Mutating a nanobody against a Protofrankia carrier domain

The target was a carrier domain-containing protein from Protofrankia: MTKNLEITVDREELRGLVADAIERPPAEVVDDADFISELDLDSLMMLEIVVRLEKRYRIKVKDEEFAGITSLNGVYDLVTAKLGGT

The starting binder was a nanobody (VHH) of 126 residues: QVQLQESGGGLVMTGGSLRLSCAVSGRTSDVNIMAWFRQAPGKEREFVSGMSLEDGSTYSADSVKDRFTISRDKTKNTVYLQMNSLKPEDTAVYYCAASERDLFIHVEHEILYDYWGQGTQVTVSS

Structure prediction before any mutation:
Amino acid sequence: MTKNLEITVDREELRGLVADAIERPPAEVVDDADFISELDLDSLMMLEIVVRLEKRYRIKVKDEEFAGITSLNGVYDLVTAKLGGT
Amino acid sequence: QVQLQESGGGLVMTGGSLRLSCAVSGRTSDVNIMAWFRQAPGKEREFVSGMSLEDGSTYSADSVKDRFTISRDKTKNTVYLQMNSLKPEDTAVYYCAASERDLFIHVEHEILYDYWGQGTQVTVSS
């Protein structure tokens, strides 16, 4: 039964994916750094992150869910929820 | 699950006109933005013109905005590109693209588009 398998997202893989999408070192993508106010990301870069998440994890992120993607922690929570069905 | 099929390409003389069609099938209610892109031999694919299906807003690349018009026939699930005053530099494979996202501010960026047609060749001769 696959129900007992924990679907876990590798936080460091996520950090790398985000860093790659915005062309910055992974060290700058601190877990709670705000993407807009601290990393100065624009809406096109946010879209690039989302599309890469969708491809990597085979998930669909709705437009209204973009507001919750404000930091690496937010990305982690979103992807985890999508994969876990929570 | 959206499928796009372009048609209407061909050979046309400089100064002529051509209308491309993009038939949209599948879950067409999921599509919010449609656009045309083109790729000339040896060049990167570039944005031509796009439309929001919600309110009919359009946006076209500067190189074509006075000559090309994107339009839609909602009853036929078809998007058109009317190309007037064609020039040899308009020679390219033209692609129809569709997005489920409602992010028209990004209409000119390929990353917005979830679905792509196979393309139709337009050749403008002297």
């Amino acid at each position: 039964m696959t129900k007992n398998l924990e679907i876990t997202v590798d936080r460091e893989e996520l950090r790398g994916l985000v860093a790659d999408a915005i062309e910055r070192p992974p060290a700058e993508v601190v877990d709670d750094a705000d993407f807009i106010s601290e990393l100065d990301l624009d809406s096109l870069m946010m879209l690039e992150i989302v599309v890469r998440l969708e491809k990597r994890y085979r998930i669909k992120v709705k437009d209204e869910e973009f507001a919750g993607i404000t930091s690496l922690n937010g990305v982690y929570d979103l992807v985890t929820a999508k994969l876990g069905g929570t | 699950q959206v499928q796009l099929q372009e048609s209407g390409g061909g050979l046309v003389m400089t100064g002529g006109s051509l209308r491309l069609s993009c038939a949209v099938s599948g879950r067409t209610s999921d599509v919010n933005i449609m656009a045309w892109f083109r790729q000339a031999p040896g060049k990167e694919r570039e944005f031509v013109s796009g439309m929001s299906l919600e309110d009919g807003s359009t946006y076209s690349a500067d190189s074509v905005k006075d000559r090309f018009t994107i339009s839609r026939d909602k009853t036929k699930n078809t998007v058109y590109l009317q190309m007037n005053s064609l020039k040899p530099e308009d020679t390219a494979v033209y692609y129809c693209a569709a997005s489920e996202r409602d992010l028209f501010i990004h209409v000119e960026h390929e990353i917005l588009y979830d679905y792509w047609g196979q393309g139709t060749q337009v050749t403008v001769s002297s």

The site combined hydrophobic helical residues of the target, including L44, L47, V51 and F66, with the acidic E48, E54 and D63 and a loop running through K60, V61 and K62. The nanobody engaged it through CDR3. Numbering is sequential along each chain and follows no antibody scheme. All structures and outcomes here are computed predictions, not laboratory findings. Each step mutated the template, meaning the best design so far, and was compared with it.

Step 1 was R101→N in CDR3. The binder's arginine had formed salt bridges with target E54 and D63, hydrogen-bonded to the backbone of V61 and packed against L47. The variant was far inferior by the score and could not be placed reliably on the target. Asparagine is short and neutral, so it probably lacked the reach and charge to engage the acidic residues.

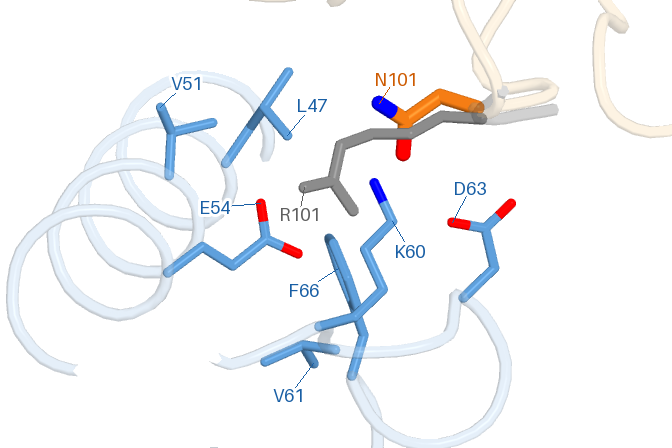
R101→N, overlaid on the template's pose, with the old side chain gray, the new one orange and target residues, including L47, E54, V61 and D63, blue. In every panel, a dashed line is a polar contact in that particular model; only those that persist from model to model count as bonds in the text.

Step 2 combined R101→T/I111→M, replacing the same arginine and a CDR3 isoleucine that had rested against target L47, E48 and V51. By the score, the pair was inferior. Its position on the target was uncertain. Loss of the arginine's salt bridges was again a plausible cause, although the methionine's effect could not be separated.

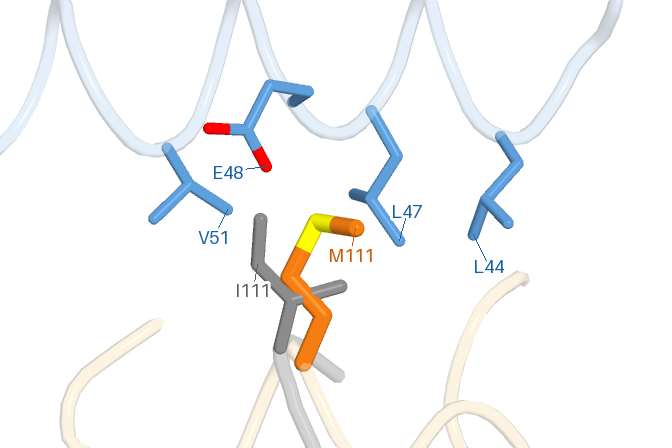
I111→M beside target L44, L47, E48 and V51.

In step 3 the mutations were S29→F/L112→I. Binder S29, in CDR1, had made no consistent contact, and L112, in CDR3, had only grazed target L47. This variant proved inferior to the template. No dependable binding geometry emerged, and the sparse original contacts did not explain the decline.

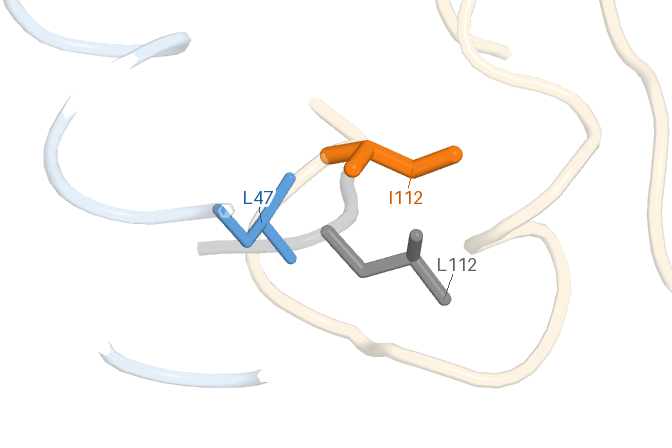
L112→I beside target L47.

Step 4 introduced D102→E/I111→R in CDR3. Binder D102 had made a backbone hydrogen bond to target D63, while I111 had lain against L47, E48 and V51. The result was superior by the score and became the template. E102 packed on target K62, and R111 kept the packing on L47 and V51 while forming a salt bridge with E48, despite the nearby positive charge of K55.

The pose also shifted. Binder R101 gave up target L47 and the V61 hydrogen bond to pack on V51 and E54, binder L103 reached V50, and binder H106 left L44. Arginine probably suited position 111 because its hydrocarbon stem could cover hydrophobic surface while its tip met an acid, but this step alone could not divide the credit between the mutations.

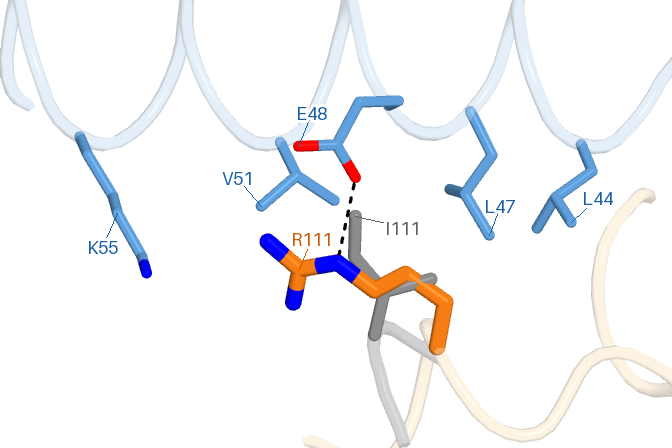
I111→R among target L44, L47, E48, V51 and K55.

Step 5 made R111→K/L112→Q, changing the arginine that paired with target E48 and a leucine that now packed on target L47. The score rated this variant inferior. K111 preserved the salt bridge and the hydrophobic contacts, whereas Q112 only skimmed L47; binder L103 gained a contact with D63. A polar glutamine may have been a poor partner for L47, or lysine an imperfect substitute for arginine's broad, hydrogen-bonding tip.

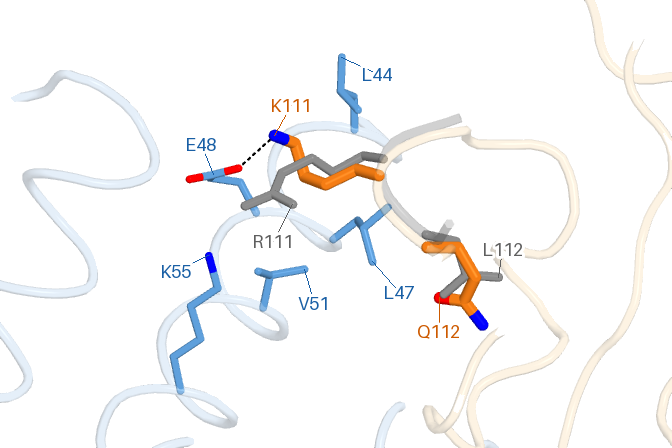
R111→K/L112→Q with target L44, L47, E48, V51 and K55.

L103→M/R111→Y followed in step 6. Binder L103 had nestled against target V50, V61, K62 and F66, and R111 had spanned L47, V51 and E48. The combination was far inferior by the score, and its contacts could not be assigned with confidence. Tyrosine could not supply a salt bridge, and flexible methionine may have fitted less well than branched leucine; either might have been responsible.

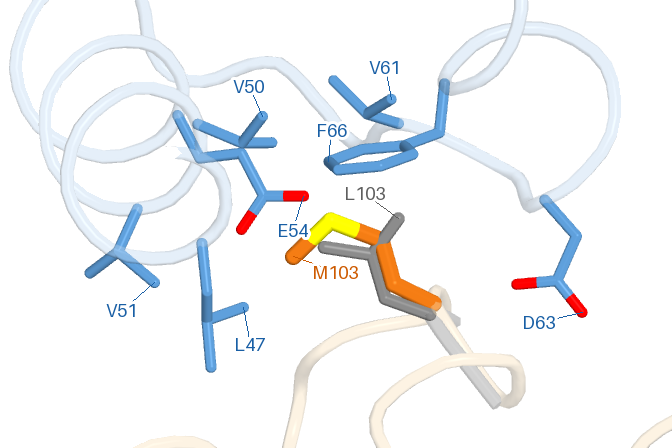
L103→M among target residues including V50, V61 and F66.

Step 7 changed the arginine alone, with R111→N, removing the side chain that bridged to target E48 and covered L47 and V51. A far inferior score followed, with no well-defined complex. This isolated the importance of position 111 in the template and suggested that a short, neutral amide could not do the arginine's work.

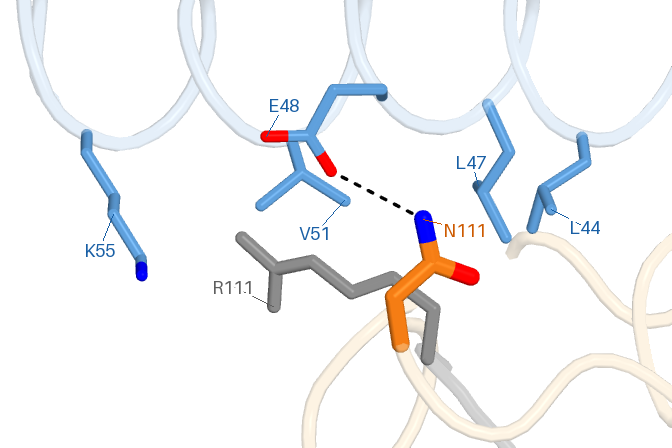
R111→N near target L47, E48 and V51.

Step 8, R111→Q, put a longer amide in place of the same arginine facing target L47, E48 and V51. It was inferior by the score. Q111 packed on target L44 and retained none of the arginine's contacts. Together with the asparagine result, this suggested that extra length recovered something but did not make up for the missing charge.

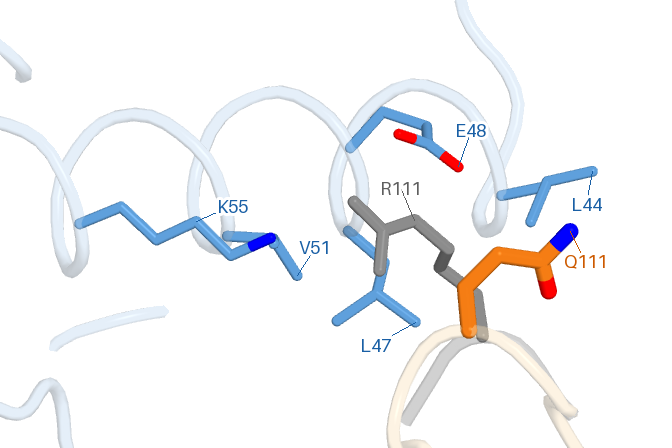
R111→Q with target L44, L47, E48 and V51.

Step 9 moved to CDR1 with N32→T, where the asparagine had just brushed target K60. The score was essentially unchanged, and the template kept N32. Threonine made no lasting contact, so the marginal interaction had probably contributed little.

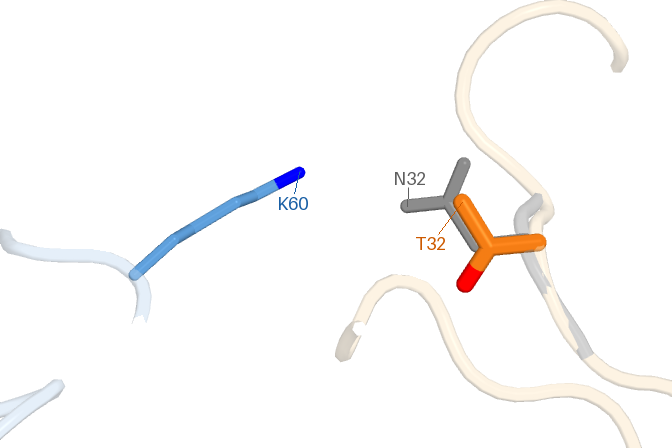
N32→T near target K60.

In step 10, L112→W replaced the binder leucine lying against target L47. The variant came out far inferior by the score. The prediction did not settle on a trustworthy arrangement, but a reasonable inference was that the large, rigid indole ring did not fit the space leucine had occupied.

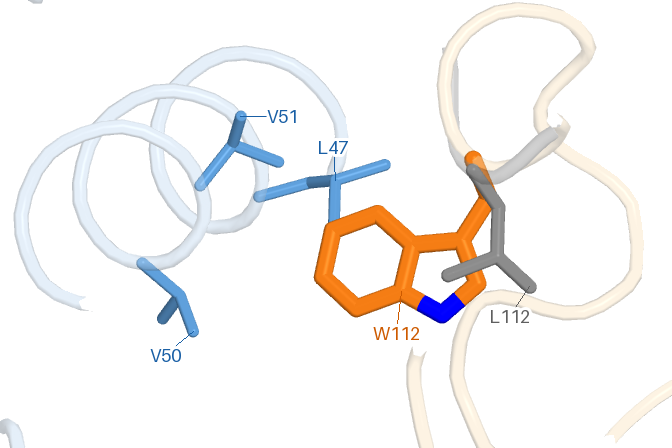
L112→W, overlaid on the template's pose, with target L47, V50 and V51.

Step 11 reversed a charge with R101→E. In this template the arginine had packed on target V51 and E54 and formed a salt bridge with the latter. By the score the reversal was far inferior, and it left the binder's placement unresolved. Glutamate would have set one carboxylate near another, probably turning attraction into repulsion.

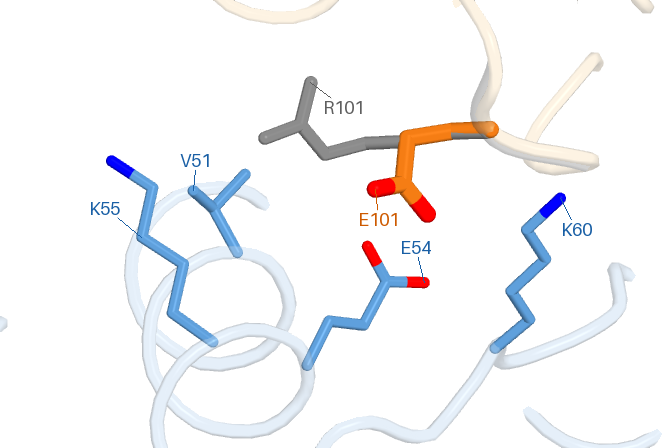
R101→E, overlaid on the template's pose, with target V51, E54, K55 and K60.

Step 12 paired R101→H/L112→V, altering the binder's contacts with target V51 and E54 at the first position and L47 at the second. The pair was inferior to the template. H101 still touched V51 but offered E54 a hydrogen bond in place of a salt bridge. V112 still packed on L47, and binder R111 no longer lay close to target K55. Histidine is mostly neutral, making the lost charge pair a likely cause, though the smaller valine may have contributed.

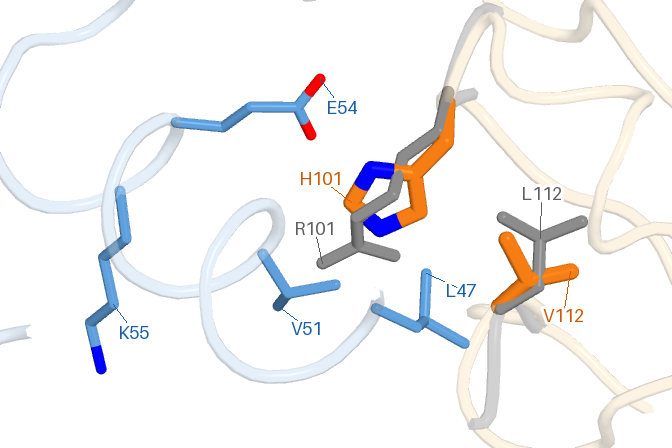
R101→H/L112→V with target L47, V51, E54 and K55.

Step 13 was H109→L, at a CDR3 histidine that had hydrogen-bonded to target S43 and packed on L47. The score placed it as inferior. L109 packed on target L44 instead, while binder L103 and I105 gained contacts with D63 and L47, respectively. Binder R101, however, lost its packing on V51 and E54 and its salt bridge. The cost seemed to include both the local hydrogen bond and a disturbance elsewhere in the loop.

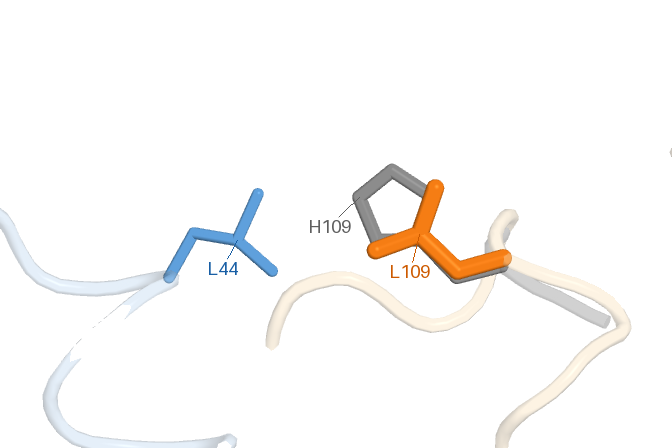
H109→L beside target L44, with the earlier binder overlaid on the new pose.

Step 14 was I105→E, at a CDR3 isoleucine that had packed on target D63 and made a backbone hydrogen bond to it. This variant was superior by the score and was carried forward as the template. E105 kept both interactions but brought a negative charge close to D63, and binder L103 lost contact with V50. These contacts did not explain the gain, although a polar side chain may have been more comfortable here than a hydrophobic one.

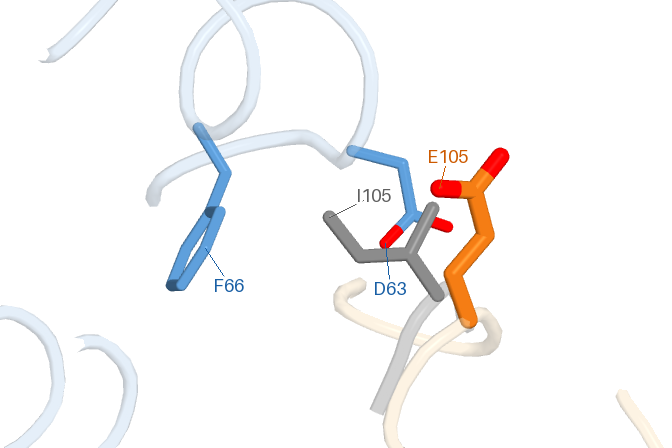
I105→E with target D63 and F66.

Step 15 applied E105→N/L112→I. The binder's glutamate had sat against target D63, while its leucine by now made only glancing contact with L47. By the score the pair was superior, and both mutations entered the template. N105 kept the packing and backbone hydrogen bond without the like charge, and I112 packed on L47. Binder R101 was no longer close to target K55, and binder L103 lost contact with K62. Reduced repulsion and improved packing were both plausible reasons. L112→I had also appeared in the inferior pair of step 3, but it was never tested alone.

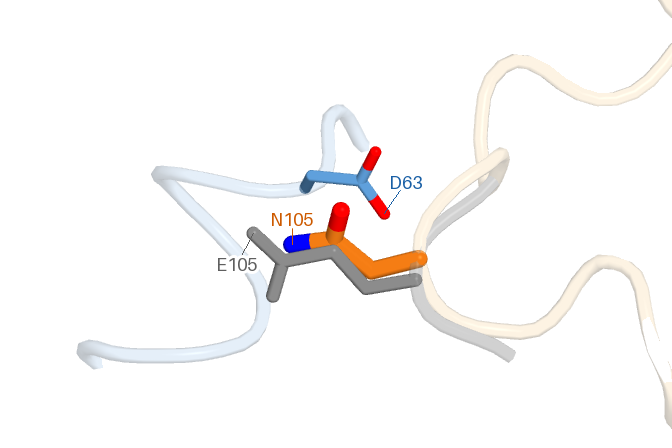
E105→N beside target D63.

Step 16 brought E102→D/H106→L. Binder E102 had lain along target K60 and K62, and H106 against L47 and F66. The outcome was far inferior by the score, with no reliable model of the complex. The shorter aspartate may have fitted the lysines less well in this pose, or leucine may have failed to replace the flat, polar histidine ring.

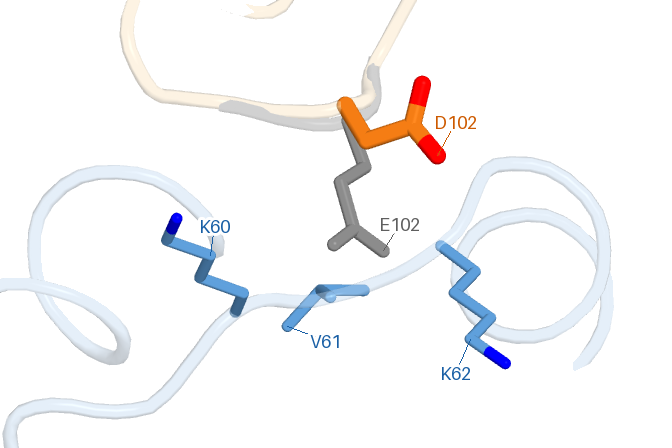
E102→D, overlaid on the template's pose, with target K60, V61 and K62.

Step 17 tested F104→M, at a CDR3 residue that had met target D63 through a backbone hydrogen bond. The variant was about level with the template by the score, so F104 stayed. Methionine preserved the bond, as might be expected for an interaction that did not use the side chain.

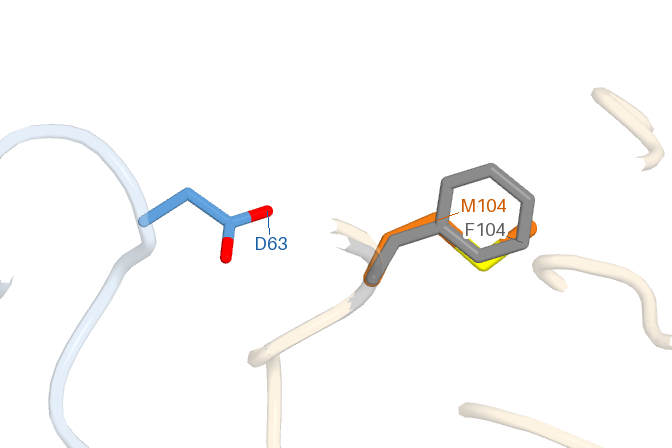
F104→M beside target D63.

The best design overall was the template from step 15, carrying D102→E/I105→N/I111→R/L112→I. It was far superior to the start by the score, and its interface was predicted with confidence.

Its sequence was: QVQLQESGGGLVMTGGSLRLSCAVSGRTSDVNIMAWFRQAPGKEREFVSGMSLEDGSTYSADSVKDRFTISRDKTKNTVYLQMNSLKPEDTAVYYCAASERELFNHVEHERIYDYWGQGTQVTVSS

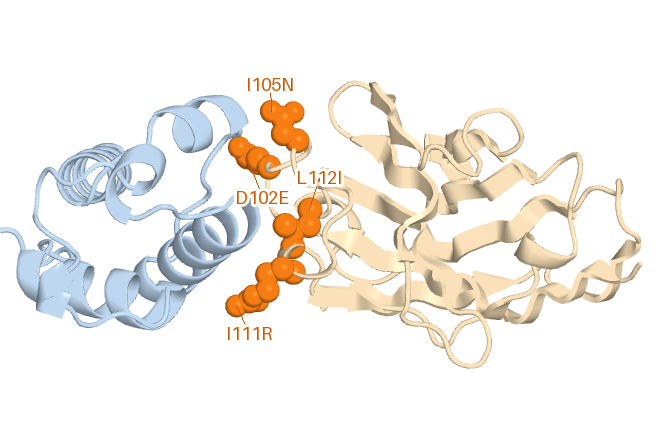
The final complex, with the target pale blue, the binder pale orange and the side chains that differ from the start shown as orange spheres.

Against this target, the predictions favored a CDR3 that presented long, positive side chains to the helical acids: binder R101 to target E54, and binder R111 to target E48, with packing on V51. Every variant that replaced either arginine was inferior, though several carried a second mutation. Around these salt bridges, the favored design used medium-sized side chains on the hydrophobic surface, with binder L103 on target V61 and F66, H106 on L47 and F66, H109 on L44 and L47, and I112 on L47.

Along the target's K60 to D63 stretch, the favored design laid binder E102 against the lysines and made backbone hydrogen bonds from binder E100 to K60 and from F104 and N105 to D63. Position 104 tolerated methionine, and position 105 did better with a polar residue, neutral asparagine in the best design. The changes to avoid for predicted binding were short or neutral replacements for the arginines, an acid at 101, leucine at 109 and a ring as bulky as tryptophan's at 112.